Editing an antibody Fv against a Methylibium heavy metal transporter

Target, a heavy metal transporter from unclassified Methylibium (possibly one domain of it): MRTPLILATAGLLFMASAQAVTTTKITVNGMVCAFCAQGIEKKLSALPQTRAVYVDLGEKIVAVEAREGQTIDVDKVRAEIKDAGYDVVKVEAIEQSVESLRAAAAKAKKK

Starting Fv, numbered sequentially along each chain: VH: QVQLQESGPGLVKPSETLSLTCTVSGFSVSDYNLHWVRQAPGKGLEWLGVIFTGGSTYYNTPFTSRLTISVDTSKNQFSLKLSSVTAADTAVYYCARDYYLRFDHWGQGTLVTVSS VL: EIVLTQSPDFQSVTPKEKVTITCRASQSVNRFLHWYQQKPDQSPKLLIKHASTLESGIPSRFSGSGSGTDFTLTINSLEAEDAATYYCQQVMSKSLTFGQGTKLEIK

The predicted pose of the binder on its target:
């Protein structure tokens, strides 16, 4: 009686090259002025590396999401925020998209 | 080489519509927030309103019922219409470019006289 | 509406002297206040942004200070070419406003 041993084939390793979402979250300080957020969003959206921008000066947040494979020029972003009249308090790299931040903020405000 | 230039009639009759055009060069009207400011003879500066890059507008409170600001991207121009004018609307009218709510470039101004 | 009141309305000044112009806001504008210079028959020109930051190309004899409601424009060692009208502007509120102006003339 022959029982063939079936060798377990080595599973294909899927090496997914995951490009993590790269968002630069900047905590800012300064008073909310009526039209200041529009100016910041416009200037940061115009940078070549920017995919998306979220500005909420009431929550003291400026977030800039990089295009795939791009790196945000943090020194340029700092300079723009200072030129808009705000101080940079903290800079963080986070894996949350601007779309996700915007959606979470919109949900929070519905209450 | 950024330039703004106002143009339009120098004389407008009372109750009619004042209409001005600002022609710009060195930048696109679609890339900047754009403002109108006026100055009555011997008086100070008075902000009239803004058109934002997205096309939305905001007008100073005294002008909300009479003022229209619009843009023509094909001609690289933006314009002002002020309806129902009186002698109190006699002024030099300036167009200006916005940079973080600072007016970094201004036109030379054009005098509009409201007189019968 | 935020009202800006400048002082003085007019000043006759001597070259090389220090000149001080004030702007008082009816409510806080934080640092969202700018200064403009307007020479006779010319358009306004930006001098100072955000109360105290000198605009590029403006001589260092100009300086600004203040925050909240009380602001000062200073010209250290006045030049003849500084004869002009000076305006403060607030951009804190939706309705942007200017002060009434301060005219400087040379003696």
């Amino acid at each position: 009686m022959r029982t063939p041993l079936i060798l377990a084939t080595a599973g294909l390793l899927f090496m997914a090259s995951a490009q993590a979402v790269t968002t630069t979250k900047i905590t800012v300080n300064g008073m909310v002025c009526a039209f200041c957020a529009q100016g910041i969003e416009k200037k940061l959206s115009a940078l070549p590396q920017t995919r998306a921008v979220y500005v909420d000066l009431g929550e003291k947040i400026v977030a800039v999401e990089a295009r795939e494979g791009q790196t945000i020029d943090v020194d340029k972003v700092r300079a723009e925020i200072k030129d808009a009249g705000y101080d940079v308090v903290k800079v963080e790299a986070i894996e949350q998209s601007v779309e996700s931040l915007r959606a979470a903020a919109a949900k929070a405000k519905k209450k | 080489q950024v330039q703004l230039q106002e143009s339009g009639p120098g004389l407008v009759k009372p109750s009619e519509t004042l209409s001005l055009t600002c022609t710009v060069s060195g930048f696109s009207v679609s890339d900047y927030n754009l403002h109108w400011v006026r100055q009555a003879p011997g008086k100070g500066l008075e902000w009239l309103g803004v058109i934002f890059t997205g096309g939305s507008t905001y007008y100073n409170t005294p002008f909300t019922s009479r003022l229209t600001i619009s843009v023509d991207t094909s001609k690289n121009q933006f314009s002002l219409k002020l309806s129902s004018v009186t002698a109190a609307d006699t002024a030099v009218y300036y167009c200006a470019r916005d940079y973080y709510l600072r007016f970094d470039h201004w036109g030379q101004g054009t005098l509009v006289t409201v007189s019968s | 509406e935020i009202v800006l009141t400048q002082s003085p309305d007019f000043q006759s000044v001597t070259p090389k002297e220090k000149v001080t112009i004030t702007c008082r806001a009816s409510q806080s504008v934080n640092r969202f206040l700018h200064w403009y210079q307007q020479k006779p028959d010319q358009s306004p020109k930006l001098l100072i942004k955000h109360a105290s930051t000198l605009e590029s190309g403006i001589p260092s004899r100009f300086s600004g200070s203040g925050s909240g409601t009380d602001f000062t424009l200073t010209i250290n060692s006045l030049e003849a070419e500084d004869a002009a009208t000076y305006y403060c502007q607030q951009v804190m509120s939706k309705s942007l406003t200017f002060g009434q102006g301060t005219k400087l003339e040379i003696k």

Every structure here, and every verdict on whether an edit strengthens, weakens or preserves binding, is computed rather than measured.

1. What happens to predicted affinity when heavy-chain p.Phe52Leu, p.Thr53Tyr and p.Leu101Asn enter the starting design? Result: It rises. In CDR-H2, Leu52 still meets target Phe35 and Gln38, while the longer Tyr53 keeps target Lys42 and adds packing and a backbone hydrogen bond at Gln38. In CDR-H3, Asn101 trades packing against target Phe35 and Cys36 for a bond to Ala34's backbone. Heavy-chain Asp31 also gains a salt bridge to target Lys42. The edits share the credit, and this variant becomes the template, the design that further edits build on.

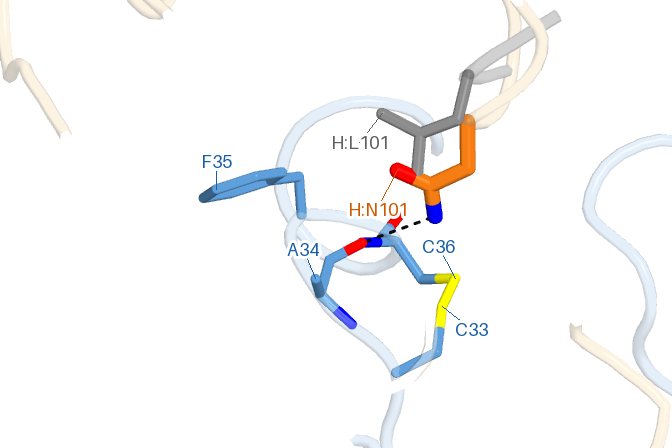
Heavy-chain p.Leu101Asn beside target Ala34, Phe35 and Cys36, with the old side chain gray, the new one orange and target residues blue. Only one of the repeated predictions is pictured each time, with dashes for its possible hydrogen bonds; the text follows the consensus of the predictions, so the two can differ.

2. Does the variant with heavy-chain p.Val50Gln and light-chain p.Arg31Leu gain or lose predicted affinity? Result: It loses a great deal. In CDR-L1, Arg31 bonds to the backbone of target Gly85 and pairs with Asp87; uncharged Leu31 does neither. Heavy-chain Gln50 only grazes target Phe35, where valine rested, and two bonds to target Ala34 disappear. Either edit could be costly, and neither is kept.

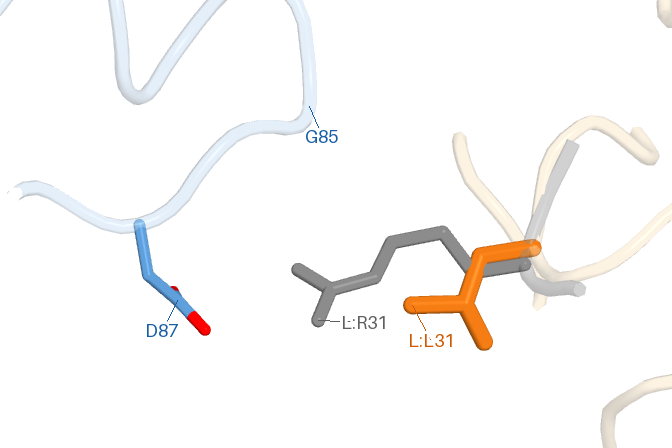
Light-chain p.Arg31Leu beside target Gly85 and Asp87.

3. With heavy-chain p.Tyr53Leu and light-chain p.Val91Thr, would you expect a stronger or weaker binder? Result: Much weaker, by prediction. Heavy-chain Leu53 still touches target Gln38 but loses the bond to its backbone and the contact with Lys42. In CDR-L3, Thr91 preserves valine's backbone bond to target Ala34. Suspicion falls on the missing tyrosine, though this pair cannot prove it. The template stands.

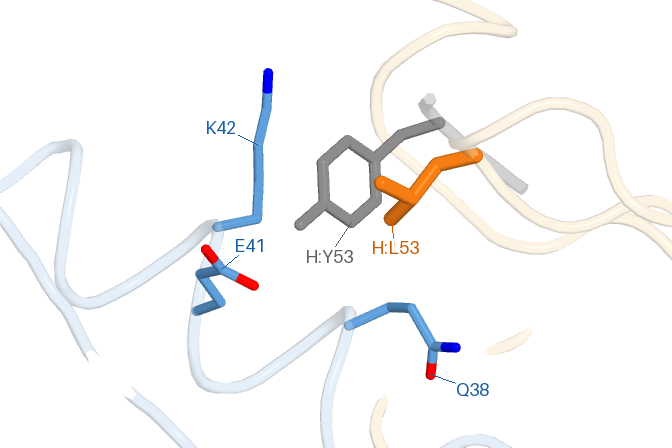
Heavy-chain p.Tyr53Leu beside target Gln38, Glu41 and Lys42.

4. How does modelled affinity respond to heavy-chain p.Tyr32Phe, p.Tyr53Ile and p.Tyr100Phe? Result: It falls. In CDR-H3, Phe100 retains tyrosine's packing against target helix residues Gly39, Ile40, Lys43, Asp83 and Ala84, but has no hydroxyl to bond with Glu80. Heavy-chain Ile53 loses the bond to target Gln38, and heavy-chain Phe32 loses a faint contact with target Lys43. The missing hydrogen bonds are a plausible cause, and the edits are dropped.

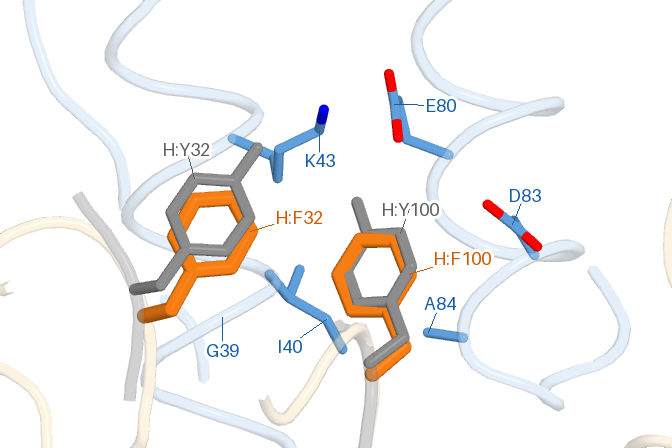
Heavy-chain p.Tyr100Phe and p.Tyr32Phe near target Lys43, Glu80 and Asp83.

5. Is predicted affinity gained or lost with heavy-chain p.Tyr100His and light-chain p.Asn30Asp? Result: It is gained. Heavy-chain His100, another polar ring, preserves both the packing and the bond to target Glu80. In CDR-L1, Asp30 stays against target Met31 and adds a bond to its backbone, a role that suits a carboxylate. That may help offset two bonds lost at target Ala34. Both edits join the template.

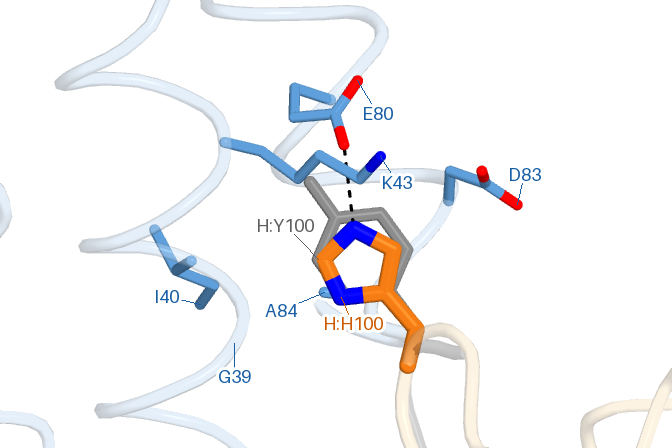
Heavy-chain p.Tyr100His among target Ile40, Lys43, Glu80 and Asp83.

6. Would light-chain p.Arg31Tyr and p.Phe32Leu make a stronger or weaker binder? Result: Far weaker in the model. Light-chain Tyr31 bonds to the backbones of target Met31 and Gly85 but cannot replace the salt bridge to Asp87. Light-chain Leu32 reaches only target Met31, whereas phenylalanine covered Cys33, Cys36, Gly85 and Tyr86. The new bonds seem a poor exchange for a charge and a broad ring, and the template stays.

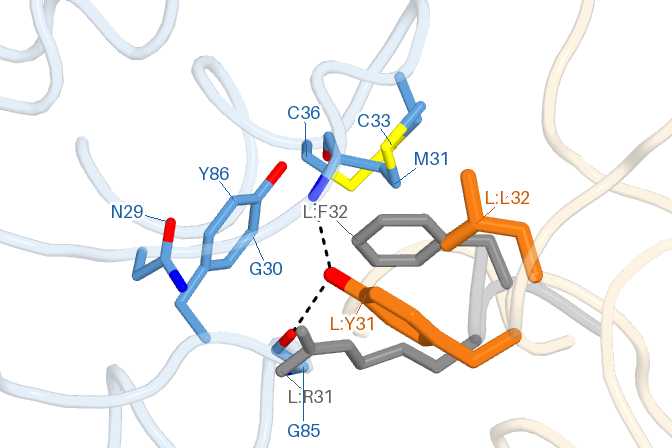
Light-chain p.Arg31Tyr and p.Phe32Leu near target Met31, Cys33, Cys36, Gly85 and Tyr86.

7. What happens to computed affinity with heavy-chain p.Asp31Trp and p.Leu52His? Result: It falls sharply. In CDR-H1, Trp31 merely brushes target Lys42, with which aspartate formed a salt bridge. Heavy-chain His52 keeps target Phe35 and adds Gln38. The lost charge pair may be responsible, or a polar ring may suit that target phenylalanine less than leucine does. Neither edit is kept.

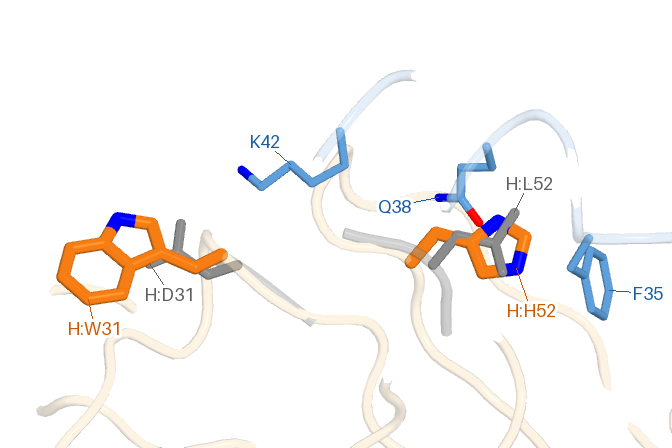
Heavy-chain p.Leu52His and p.Asp31Trp near target Phe35, Gln38 and Lys42.

8. Does a variant carrying heavy-chain p.Asn33Tyr and p.Phe103Leu gain or lose predicted affinity? Result: It gains. In CDR-H1, Asn33 bonded to target Gln38; Tyr33 instead lies against target Phe35 and bonds to the backbones of Phe35 and Gly39. Heavy-chain Tyr99 gains a bond to target Glu80, while heavy-chain Tyr53 loses its bond to target Gln38. Heavy-chain position 103 has no lasting target contact either way, so any contribution is probably indirect. Both edits enter the template.

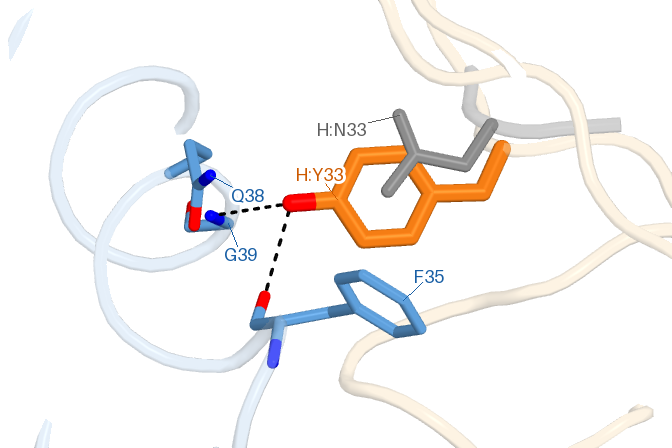
Heavy-chain p.Asn33Tyr beside target Phe35, Gln38 and Gly39.

9. Given light-chain p.Asp30Met and p.His50Lys, would you call the binder stronger or weaker? Result: Much weaker, as computed. In the template, light-chain Asp30 bonds to target Met31, and His50 in CDR-L2 rests against target Ala84 and Gly85. The variant cannot be placed reliably on the target, so its contacts offer no explanation. The template is unchanged.

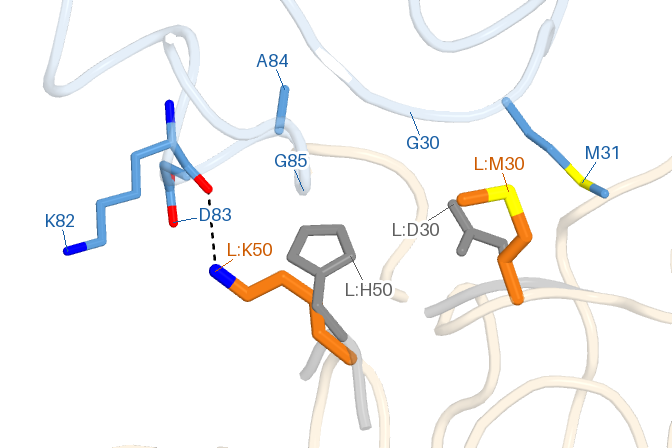
Light-chain p.His50Lys and p.Asp30Met near target Met31, Ala84 and Gly85.

10. Where does predicted affinity go with heavy-chain p.Tyr58Ile plus light-chain p.Phe32Ile and p.Leu96Trp? Result: Steeply down. Heavy-chain Tyr58 and light-chain Leu96 both border target Phe35 in the template, and light-chain Phe32 covers the target's two cysteines. Removing two rings and adding a bulky one might spoil that fit, but there is no trustworthy model of this complex to check. The edits are discarded.

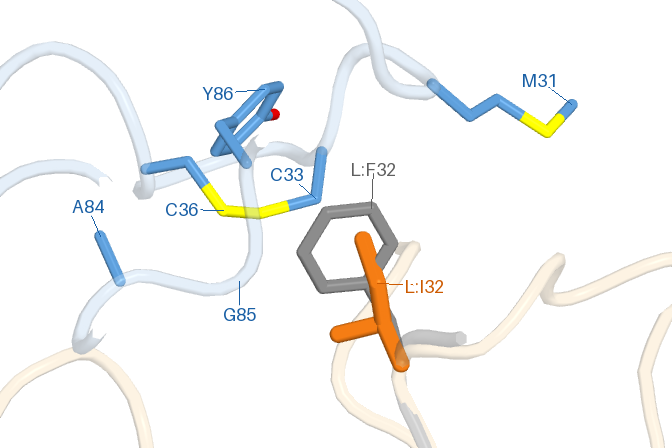
Light-chain p.Phe32Ile near target Cys33, Cys36, Gly85 and Tyr86.

11. Do heavy-chain p.His100Ser and light-chain p.His50Gln bring a gain or a loss in modelled affinity? Result: A loss. Heavy-chain Ser100 bonds to target Lys43 and Asp83 but gives up histidine's packing and its bond to Glu80. Light-chain Gln50 stays against target Gly85 and adds backbone bonds at Asp83 and Ala84, while heavy-chain Tyr99 loses its bonds to target Glu80 and Asp83. The added polar contacts apparently cannot replace a ring between the target's helices. The template holds.

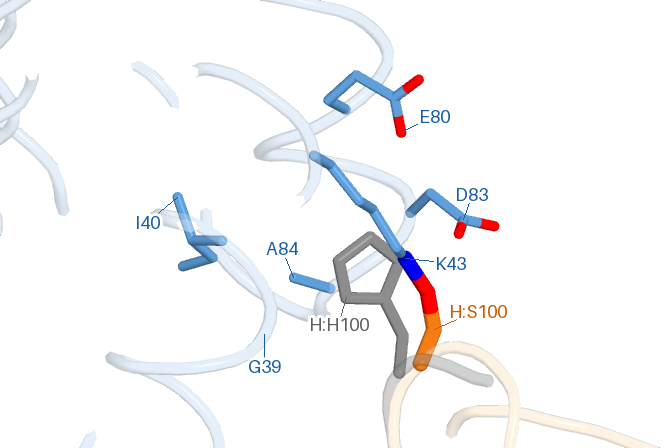
Heavy-chain p.His100Ser among target Ile40, Lys43, Glu80 and Asp83.

12. If heavy-chain p.Asn101Met and light-chain p.Ser93Met are made, is the binder stronger or weaker? Result: Neither; predicted binding is comparable. Heavy-chain Met101 leans on target Phe35, as asparagine does in this template. In CDR-L3, position 93 only skims target Ala34 and Phe35 with either side chain. Both sites appear to tolerate methionine, but the edits are not carried forward.

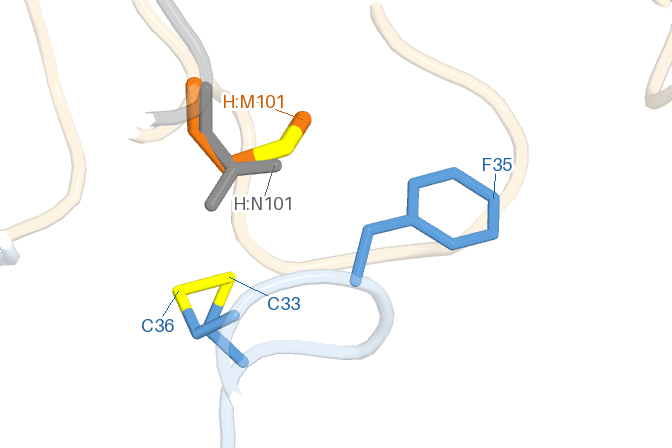
Heavy-chain p.Asn101Met beside target Cys33, Phe35 and Cys36.

13. What do heavy-chain p.Tyr33His and light-chain p.Val91Leu do to predicted affinity? Result: It holds about steady. Heavy-chain His33 keeps a ring against target Phe35 but loses tyrosine's backbone bonds. Light-chain Leu91 now presses against that same target residue, where valine only grazed Cys33 and Ala34. Heavy-chain Tyr32 gains a bond to target Lys43, and some packing elsewhere is lost. Gains and losses may cancel, and the template remains.

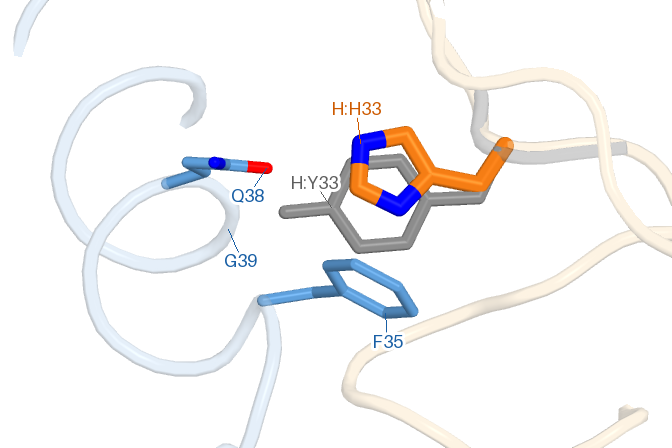
Heavy-chain p.Tyr33His beside target Phe35, Gln38 and Gly39.

14. Does the binder gain or lose computed affinity with heavy-chain p.His100Asp and light-chain p.Met92Asp? Result: It loses heavily. Heavy-chain His100 sits against target Glu80 and Asp83, which would probably repel an aspartate. In CDR-L3, Met92 lies against target Met31 and Val32, nonpolar company for a charge. These inferences rest on the template, since the variant's placement is uncertain. Neither edit survives.

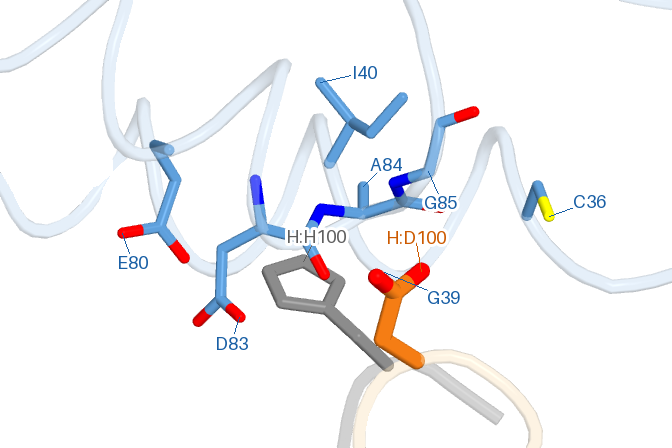
Heavy-chain p.His100Asp, overlaid on the template's pose, near target Ile40, Glu80 and Asp83.

15. Would you expect stronger or weaker binding from heavy-chain p.Val50Ile, p.Tyr53Trp and p.Arg102Ser? Result: Weaker, by prediction. In CDR-H3, Ser102 forfeits arginine's salt bridge and backbone bond to target Asp83. Heavy-chain Trp53 keeps target Lys42 but leaves Gln38 and Gly39. Heavy-chain Ile50 still meets target Phe35, while heavy-chain Tyr33 shifts away from it. Both the lost charge and the rearrangement could matter, and the template stands.

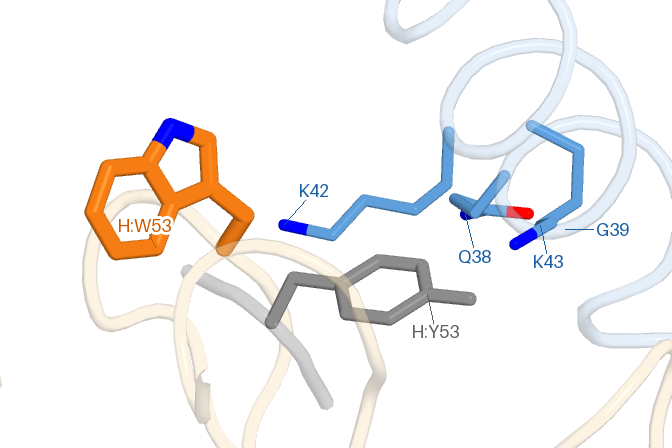
Heavy-chain p.Tyr53Trp beside target Gln38, Gly39 and Lys42.

16. What becomes of modelled affinity with light-chain p.His50Asp, p.Val91Tyr and p.Lys94His? Result: It drops greatly. In the template, light-chain His50 meets target Ala84 and Gly85, light-chain Val91 skims target Cys33 and Ala34, and light-chain Lys94 lies along target Ala34 and Phe35. An acid near target Asp83 or crowding by tyrosine might hurt, but no dependable structure emerges to say. The edits are set aside.

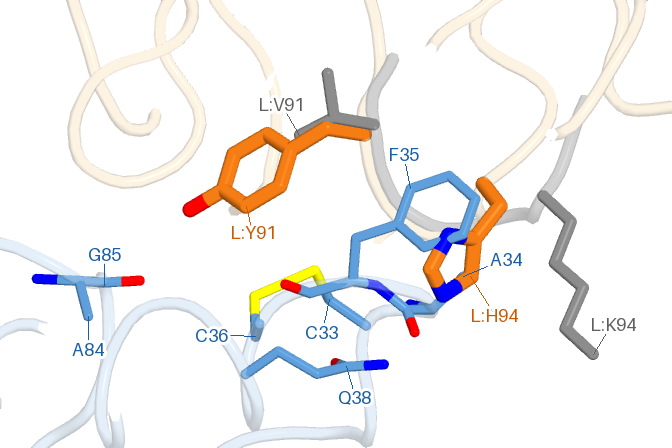
Light-chain p.Lys94His and p.Val91Tyr, overlaid on the template's pose, near target Cys33, Ala34 and Phe35.

17. Is predicted affinity gained or lost with heavy-chain p.Tyr33Asn plus light-chain p.Asp30Asn and p.Met92Phe? Result: Much is lost. Two edits restore starting residues: heavy-chain Asn33 returns to target Gln38, leaving Phe35 and Gly39, and light-chain Asn30 loses the bond to target Met31. Light-chain Phe92 keeps the backbone bond to target Ala34 but swaps Met31 and Val32 for Cys33. This fits the gains in steps 5 and 8, though the phenylalanine may share the blame. The template is retained.

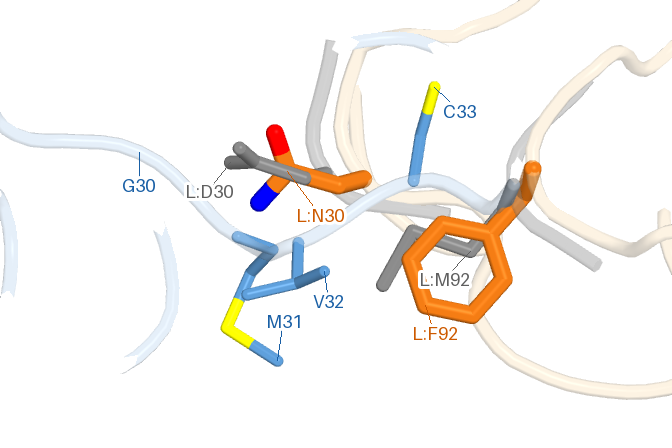
Light-chain p.Met92Phe and p.Asp30Asn near target Met31, Val32 and Cys33.

The best design is the template from step 8, with a confidently modelled interface and far better predicted binding than the start. It carries heavy-chain p.Asn33Tyr, p.Phe52Leu, p.Thr53Tyr, p.Tyr100His, p.Leu101Asn and p.Phe103Leu, plus light-chain p.Asn30Asp.

Its sequence: VH: QVQLQESGPGLVKPSETLSLTCTVSGFSVSDYYLHWVRQAPGKGLEWLGVILYGGSTYYNTPFTSRLTISVDTSKNQFSLKLSSVTAADTAVYYCARDYHNRLDHWGQGTLVTVSS VL: EIVLTQSPDFQSVTPKEKVTITCRASQSVDRFLHWYQQKPDQSPKLLIKHASTLESGIPSRFSGSGSGTDFTLTINSLEAEDAATYYCQQVMSKSLTFGQGTKLEIK

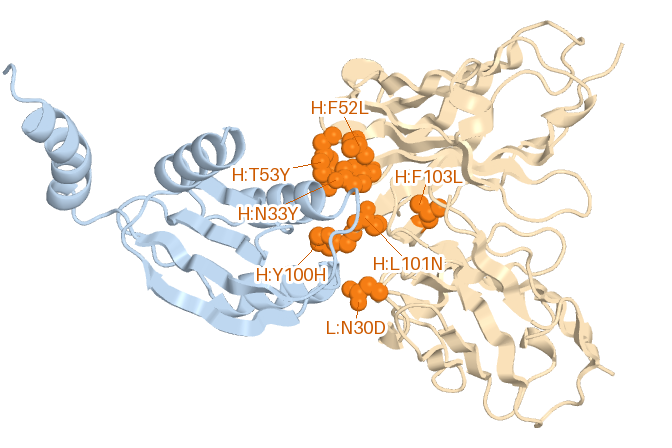
The whole final complex, with the target pale blue, the binder pale orange and side chains that differ from the start as orange spheres.

What, then, does this target want? Because edits always come in groups, each preference is an inference. The predictions favor surrounding target Phe35 with aromatic and nonpolar side chains: heavy-chain Tyr33, Val50, Leu52 and Tyr58, and light-chain Leu96. Nearby, they favor light-chain Phe32 over the target's cysteines and light-chain Met92 against target Met31 and Val32. Along the helices, they favor tyrosine at heavy-chain 53 and, at heavy-chain 100, a polar ring that both packs and bonds to target Glu80.

They also favor well-placed charges: heavy-chain Arg102 for target Asp83, light-chain Arg31 for target Asp87, heavy-chain Asp31 near target Lys42, and light-chain Asp30 at the backbone of target Met31. There seems to be some freedom at heavy-chain 101 and light-chain 93. The predictions discourage removing those charges, replacing the rings at light-chain 32 and 50 or heavy-chain 53 and 100 with nonaromatic side chains, and placing an acid beside target Glu80 and Asp83.